Scientist: The target is a bacterial CGGC domain-containing protein: MPDSPIPRNSRVIVIVQCRLVVERCPGYYCVRAAEERTGIMACYPSDEPLRLFTIDCGGCCGRAVHRKLDLLCRTLAKHEAVERSQITVHLATCITHDNFHGPPCPHLDYLKKLIGKLNLTIREGTHISQRAERRRSEGVYAVHPEQPDACDRPAPVSQP

The starting minibinder is: QTLAELREELGELYKRLSPSTYEGFNREMIRAFDPAEYIEDEEEEDRWLDREGRRFKQRLIARVRRRLAQ

Here is the predicted structure of the unmutated complex.
Amino acid sequence: MPDSPIPRNSRVIVIVQCRLVVERCPGYYCVRAAEERTGIMACYPSDEPLRLFTIDCGGCCGRAVHRKLDLLCRTLAKHEAVERSQITVHLATCITHDNFHGPPCPHLDYLKKLIGKLNLTIREGTHISQRAERRRSEGVYAVHPEQPDACDRPAPVSQP
Amino acid sequence: QTLAELREELGELYKRLSPSTYEGFNREMIRAFDPAEYIEDEEEEDRWLDREGRRFKQRLIARVRRRLAQ
């Protein structure tokens, strides 16, 4: 059997960033949040291996996001035997949260619909800056709806 | 008009634009805040973001409304 760099029950995290924001944002804080289990990524245990990928939404209104993710999922299945139940898509904070850039992406629901066609778990957000949280508590930025403190485990593959 | 009110209004207007028109306006908004990356003092950065954010959003809202009226 070929050796896999990803442990059998480990998670694959795909961070999807806004195509416009990545024109200047290198994605550093999103990746660091995942690696350190901070922000929204705090829901993942610190001892759980995570395999990280980053992509952007492909442009407004995210028309390429399904194609990019479908190809990634098929590539991972082919070369690393990764199952879709191991894959969670995090829509980055620049897409999902009100912040200094402005309001959330107006196409957020459409992005979730497109990604949902791939039967992947979707979560909203990545890095949460301390300043942005303070501004939300002060009413300057809109409050984002709460998400569970712990991320759900991948659905069992053999469940009927 | 508060920043929260301006942001809510802009968000609703964005939903009325075609994707390509939205992309142009949102790129302008995102780039308007690039200078904040060079402000080292944390409180000065916050004041700059609030002041420039309010002024820019007011102008942007006016421009989007004119675009939608055409």
């Amino acid at each position: 059997m070929p050796d896999s760099p990803i442990p059998r029950n480990s998670r694959v995290i795909v961070i999807v960033q806004c195509r416009l924001v990545v024109e200047r944002c290198p994605g550093y804080y999103c990746v660091r949040a995942a690696e350190e289990r901070t922000g929204i990524m705090a829901c993942y245990p610190s001892d759980e291996p995570l395999r990280l990928f980053t992509i952007d939404c492909g442009g407004c209104c995210g028309r390429a996001v399904h194609r990019k993710l479908d190809l990634l999922c098929r590539t991972l299945a082919k070369h690393e035997a990764v199952e879709r139940s191991q894959i969670t898509v995090h829509l980055a904070t620049c897409i999902t949260h009100d912040n200094f850039h402005g309001p959330p992406c107006p196409h957020l629901d459409y992005l979730k619909k497109l990604i949902g066609k791939l039967n992947l778990t979707i979560r909203e957000g990545t890095h949460i800056s301390q300043r942005a949280e303070r501004r939300r508590s002060e009413g300057v930025y809109a409050v984002h709806p709460e998400q569970p403190d712990a991320c759900d485990r991948p659905a069992p593959v053999s469940q009927p | 008009q508060t920043l929260a009110e301006l942001r809510e209004e802009l968000g609703e207007l964005y939903k009325r634009l075609s994707p390509s028109t939205y992309e142009g306006f949102n790129r302008e908004m995102i780039r308007a805040f690039d200078p904040a990356e060079y402000i080292e003092d944390e409180e000065e950065e916050d004041r700059w973001l609030d002041r420039e954010g309010r002024r820019f959003k007011q102008r942007l809202i006016a421009r989007v409304r004119r675009r939608l009226a055409q």

All structures and binding changes here are computed predictions, not measurements.

In the binder's second helix, M29 rests on target G102 and P103, and F33 on target F100. How would M29L/F33M change the interaction?

Colleague: It is predicted to strengthen it, so this mutant becomes the parent sequence. Both new side chains only graze that target loop, while binder I30 gains contact with target V21 and binder E42 loses a salt bridge. The helix may settle better, though neither substitution can be credited alone.

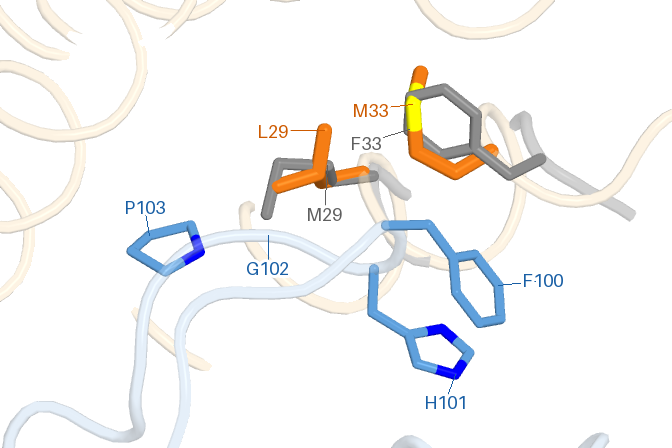
M29L/F33M beside target F100, H101, G102 and P103, with old side chains gray, new ones orange and target residues blue. Only one of the repeated predictions is pictured each time, with dashes for its possible hydrogen bonds; the discussion ignores those that don't recur across predictions.

Scientist: Binder R31 sits near the like-charged target R24, and E52, in the third helix, has no lasting contact. Does R31A/E52D tend to improve or spoil binding?

Colleague: It tends to spoil predicted binding badly. Neither new residue holds onto the target, the binder shifts, and its K15 and P19 leave target P106 and C61. The local contacts don't explain that shift.

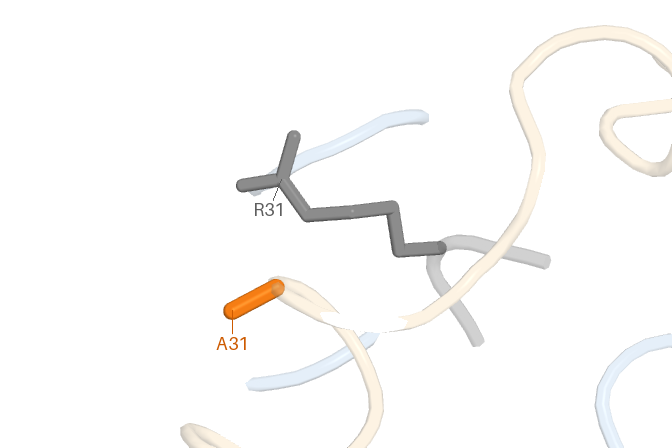
R31A with the two binders superimposed and no target residue near enough to draw.

Scientist: Y14, in the binder's first helix, lies against target P103 and P106, and binder I30 against target L20 and V21. Does binding rise after Y14F/I30L?

Colleague: No, predicted binding falls. Without the hydroxyl, F14 keeps only target P103, while L30 keeps both partners and adds target H101. The lost proline contact may matter, or leucine's different branching may fit less well.

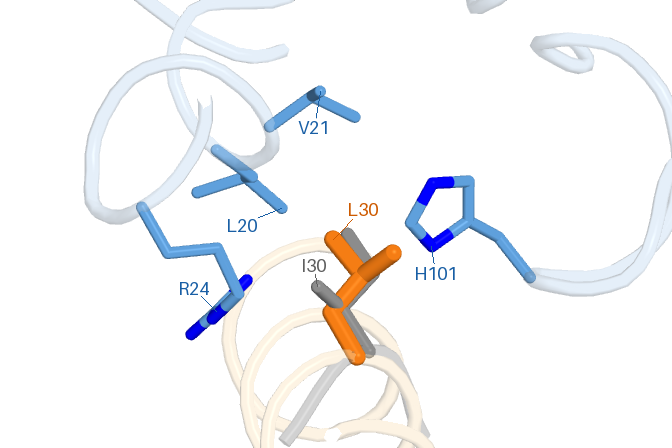
I30L with target L20, V21, R24 and H101.

Scientist: Binder D34 forms a salt bridge with target R24, and binder E42 meets target R131 through packing and a backbone hydrogen bond. What consequence does D34R/E42Q have?

Colleague: Modelled binding becomes weaker. R34 hardly reaches target R24, and Q42 keeps the packing but not the hydrogen bond. Removing two acids and adding a base probably suits these arginines poorly.

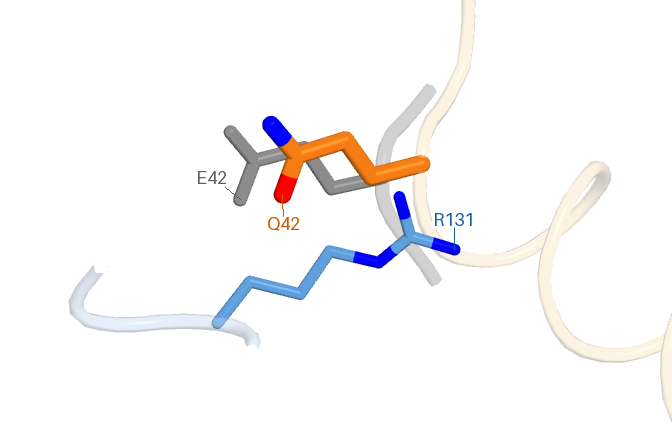
E42Q beside target R131.

Scientist: The binder's E23, in the second helix, sits against target L20 and C60. How would E23F change the interaction?

Colleague: It would be expected to weaken it. Phenylalanine touches the same residues, but binder P19 loses target C61, and binder R27 loses its salt bridge to the target's own E23. The bulky ring may disturb its neighbours.

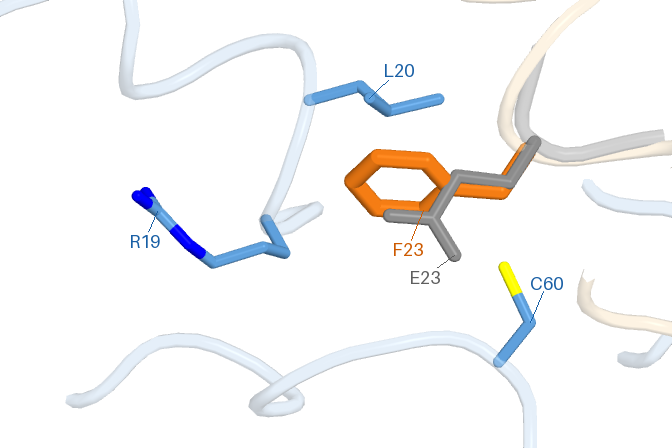
Binder E23F with target R19, L20 and C60.

Scientist: The parent sequence still has that R27 bridge, and its D46 pairs with target R131 and R135. Does R27P/D46E improve or spoil binding?

Colleague: It spoils it severely in the prediction, leaving no reliable placement for the binder. Proline removes the charge and tends to break helices, so it is the likelier cause, although D46E could contribute.

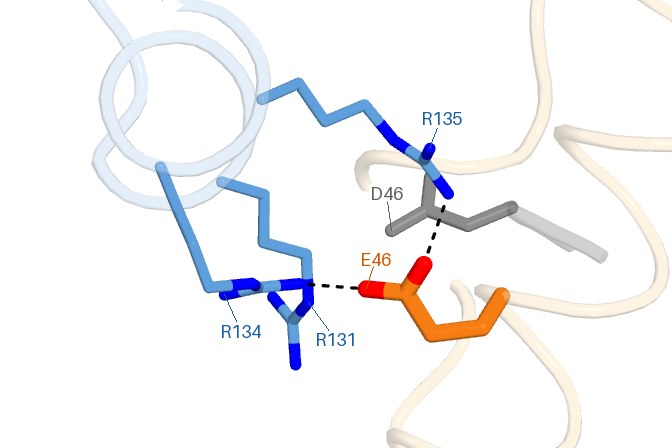
D46E with target R131, R134 and R135.

Scientist: Binder Y14 covers target P103 and P106, while binder M33 brushes target F100 and H101. Does binding rise after Y14N/M33R?

Colleague: No, computed binding falls steeply. N14 retains only target P106, R33 still just skims the loop, and binder R7 loses a hydrogen bond to target N99. A small amide probably covers prolines less well than a ring, and the new charge finds no partner.

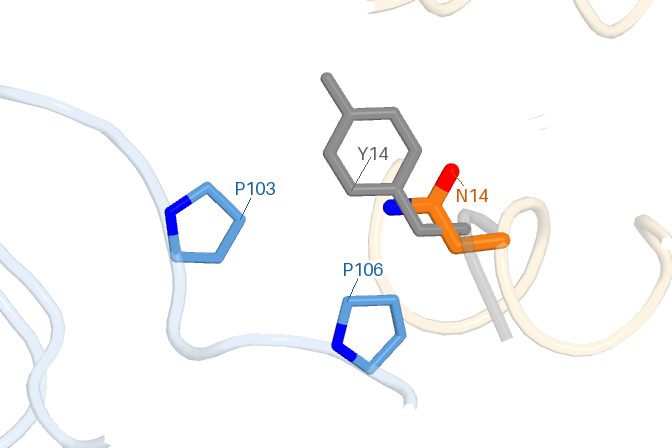
Y14N beside target P103 and P106.

Scientist: On the binder's second helix, N26 touches target L20, and R31 remains near target R24. What does N26L/R31W do to binding?

Colleague: Predicted binding is essentially unchanged, so the parent sequence stays. L26 keeps target L20, and W31 lies against target E23 and R24. The added packing may be offset elsewhere, since binder R7 loses packing against target D98 and binder D46 loses its bridge to target R131.

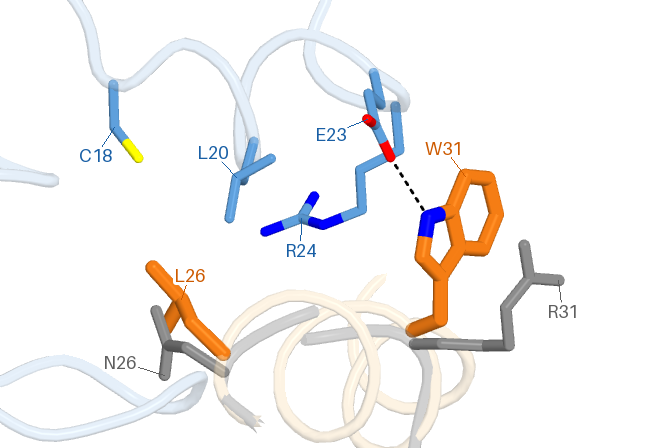
N26L/R31W with target C18, L20, E23 and R24.

Scientist: Early in that helix, P19 rests on target C60 and C61, and further along R27 pairs with target E23. How would P19Y/R27Y change the interaction?

Colleague: It would weaken it greatly, by prediction, and no dependable bound arrangement emerges. Tyrosine may be too large beside the cysteines, and it cannot replace arginine's charge.

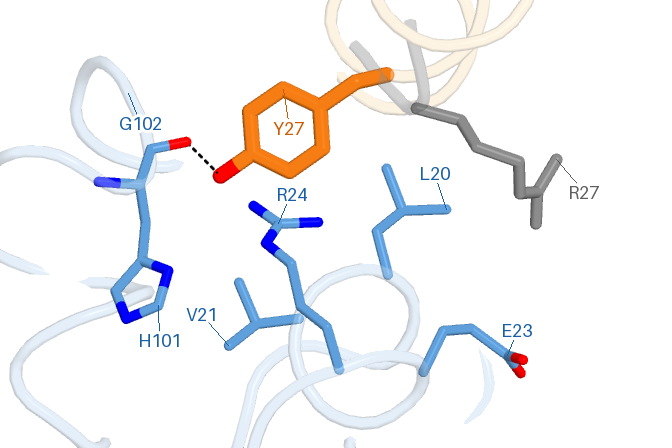
R27Y with target L20, V21, E23, R24, H101 and G102.

Scientist: Binder R31 faces target R24, and D50, in the third helix, forms a salt bridge with target R135. Does R31A/D50Q tend to help or harm binding?

Colleague: It tends to help predicted binding, and this mutant becomes the parent sequence. A31 lightly touches target R24, and Q50 trades the bridge for a glancing contact with target V140. Binder M33 and E37 now settle against target H101 and F100, respectively. Relief of charge repulsion is plausible, but R31A fared badly alongside E52D, so that cannot be the whole explanation.

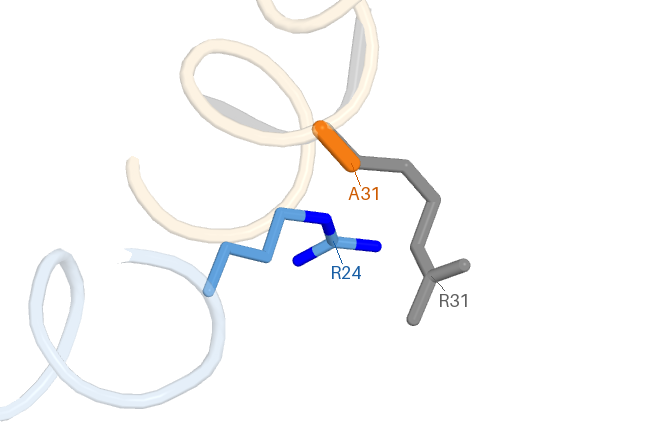
R31A beside target R24.

Scientist: Binder M33 now lies on target H101, while binder E42 touches target R131 and bridges to R134. Does binding rise after M33F/E42D?

Colleague: No, it is predicted to fall sharply. F33 gives up the histidine and only grazes target F100, although D42 bridges to both arginines. Flexible methionine may fit this loop better than a rigid ring, and the shorter acid also loses packing.

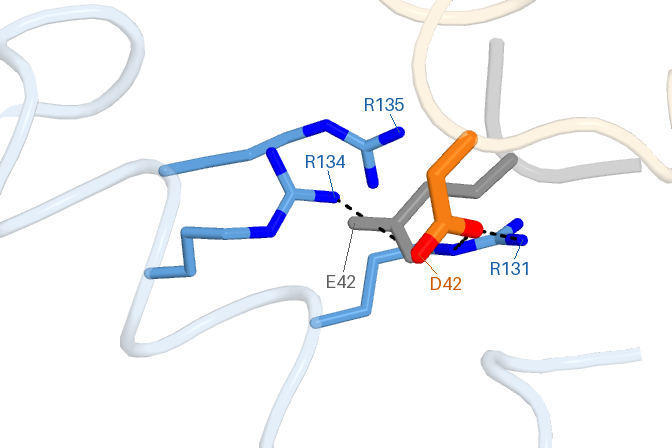
E42D with target R131, R134 and R135.

Scientist: With binder M33 on target H101 and binder Q50 just reaching target V140, what follows from M33F/Q50E?

Colleague: Modelled binding becomes much weaker. F33 again merely brushes target F100, and E50 has no stable partner. Two poor mutants sharing M33F suggest that methionine matters here, though neither isolates it.

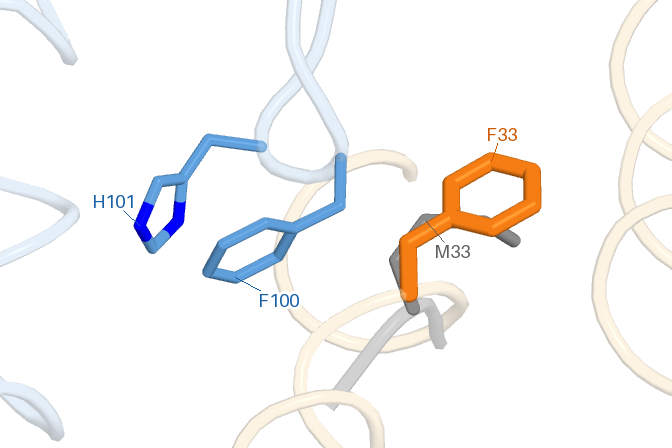
M33F beside target F100 and H101.

Scientist: Binder Y22 nestles against target C60, P106 and H107, and binder E45 pairs with target R131 and R135. How would Y22E/E45M change the interaction?

Colleague: It is expected to weaken it greatly. E22 hydrogen-bonds to target H107 but loses P106, and M45 touches both arginines without salt bridges. Binder L10 and Y14 also leave target P103. Both the lost proline cover and the lost charge pairing could contribute.

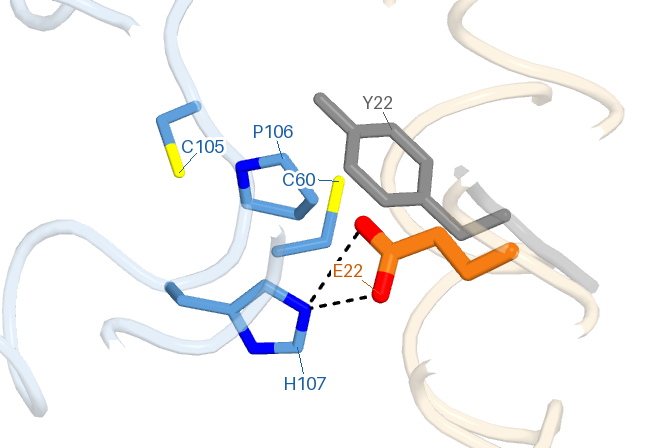
Y22E with target C60, C105, P106 and H107.

Scientist: Starting from those same Y22 contacts, and binder R27's bridge to target E23, does Y22F/R27M improve or spoil binding?

Colleague: It spoils predicted binding badly, and the binder's position becomes too uncertain to read contacts from. Phenylalanine keeps the ring, so I suspect the missing charge at position 27, but the lost hydroxyl may matter too.

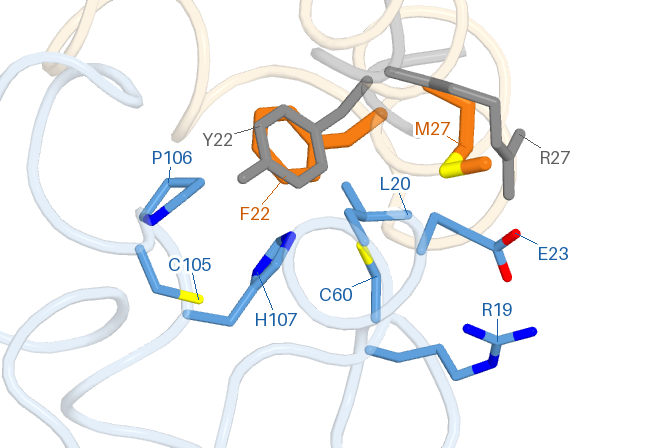
Y22F/R27M with target residues including E23, C60, P106 and H107.

Scientist: Binder D34 touches target R24, and E40, in a binder loop, has a backbone hydrogen bond with target R131. Does binding rise after D34E/E40P?

Colleague: No, computed binding drops a long way, with no trustworthy docked position. Proline restricts the backbone and lacks an amide hydrogen, so it may distort the loop. The longer acid at position 34 could also fit poorly.

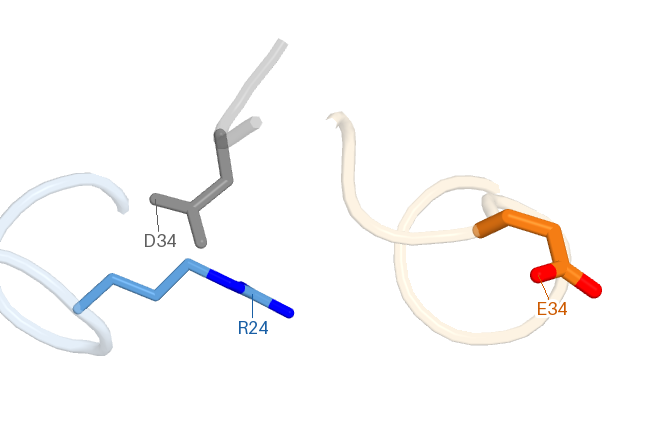
D34E beside target R24, with the mutant laid onto the parent's pose.

Scientist: P35, in the binder's second helix, makes no consistent target contact. What consequence does P35A have?

Colleague: Predicted binding becomes stronger, and this mutant is the new parent sequence. Alanine has no steady contact either, but binder N26 gains a hydrogen bond to target N99, and binder R7 exchanges its bond to the N99 backbone for bonds to the backbone of target H97 and G102. Removing a helical proline may let the binder seat itself better.

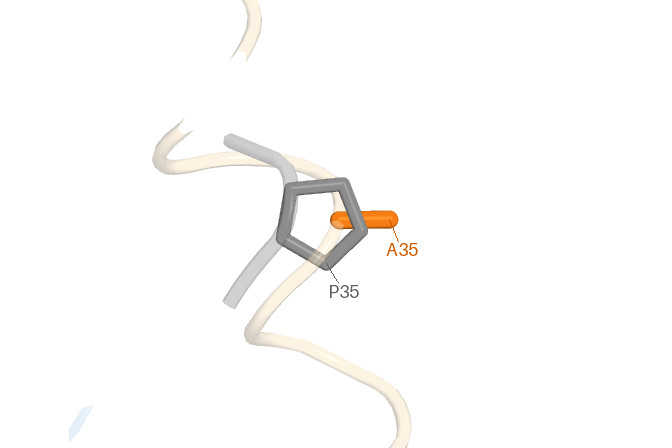
P35A, with no target residue near enough to draw.

Scientist: Binder R27 still pairs with target E23, and K57, in the third helix, hydrogen-bonds to the backbone of target H101. How would R27K/K57S change the interaction?

Colleague: It would weaken the modelled interaction greatly. Both contacts vanish, the binder shifts, and its R7 loses the new backbone bonds. Lysine keeps the charge but may lack arginine's reach and geometry, and serine is probably too short.

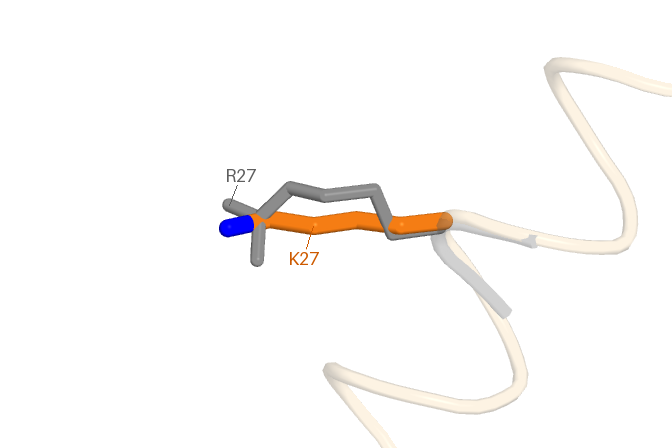
R27K with the two binders superimposed and no target residue near enough to draw.

Scientist: Does R27E alone, at that same bridge to target E23, tend to improve or spoil binding?

Colleague: It is predicted to spoil it severely, and the binder cannot be placed with confidence. An acid facing the target's glutamate would probably repel it. This single substitution supports the suspicion that losing R27 also hurt the double mutants.

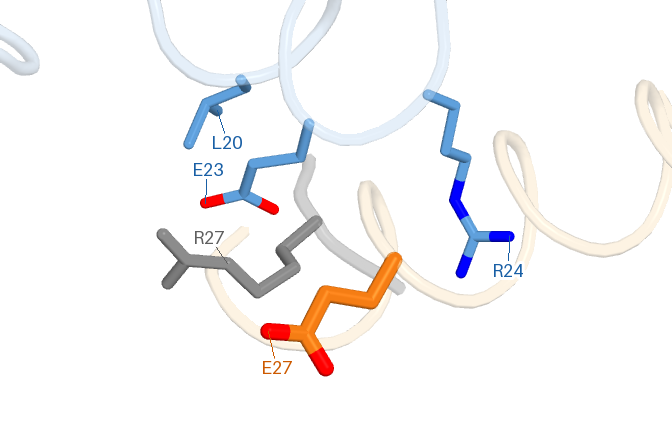
R27E with target L20, E23 and R24, with the mutant laid onto the parent's pose.

Scientist: D46, in the binder's third helix, forms salt bridges with target R134 and R135. Does binding rise after D46L?

Colleague: No, predicted binding stays about flat, and the substitution is not kept. Leucine lies against target R135, and binder A4 gains contact with target A142. Packing may make up for the bridges, or they may contribute little.

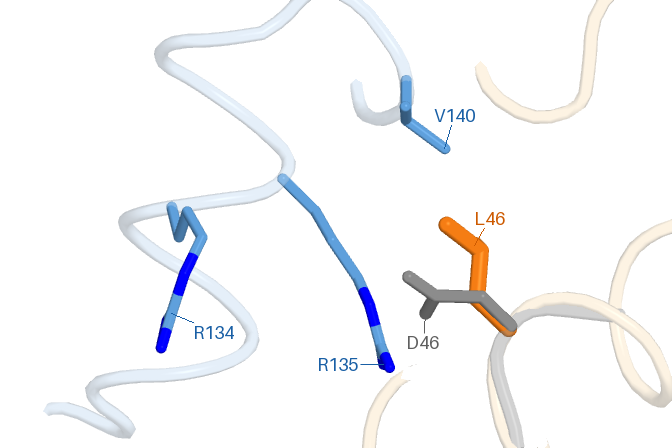
D46L with target R134, R135 and V140.

Scientist: Which design is best overall?

Colleague: The one carrying M29L/R31A/F33M/P35A/D50Q, which has a confidently modelled interface and is predicted to bind far better than the start: QTLAELREELGELYKRLSPSTYEGFNRELIAAMDAAEYIEDEEEEDRWLQREGRRFKQRLIARVRRRLAQ

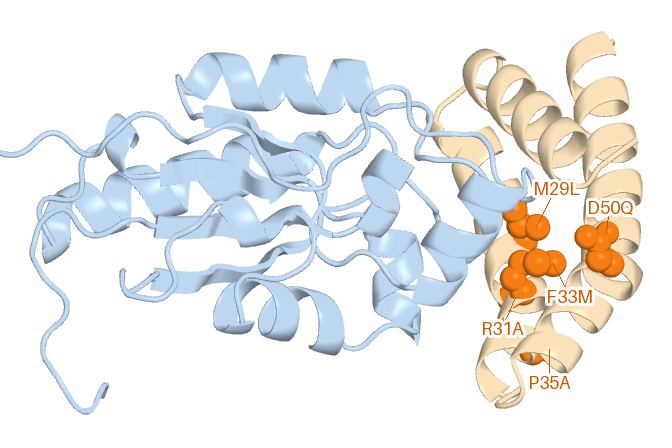
The final complex, with the target pale blue, the binder pale orange and side chains that differ from the start as orange spheres.

Scientist: What does this target want from a binder?

Colleague: The predictions most clearly favor arginine at binder position 27, opposite target E23, since every mutant replacing it fared much worse. They also favor tyrosines at binder positions 14 and 22, over the target's P103, P106 and H107 loop, isoleucine at 30 against target L20 and V21, and flexible methionine at 33 beside target F100 and H101. Those preferences come from paired substitutions, so they are less certain. Binder R7 ties into target D98 and the nearby backbone, though it was never varied.

Facing target R24, the favored arrangement is aspartate at binder position 34, with alanine at 31, which helped together with glutamine at 50. Glutamates at binder positions 42 and 45 appear to suit target R131, R134 and R135, while position 46 accepts aspartate or leucine.

The predictions also favor alanine over proline at binder position 35, even without a direct contact. They argue against phenylalanine at 23 and, more tentatively, against phenylalanine or arginine at 33, arginine at 34, and new prolines in the second helix or the loop after it.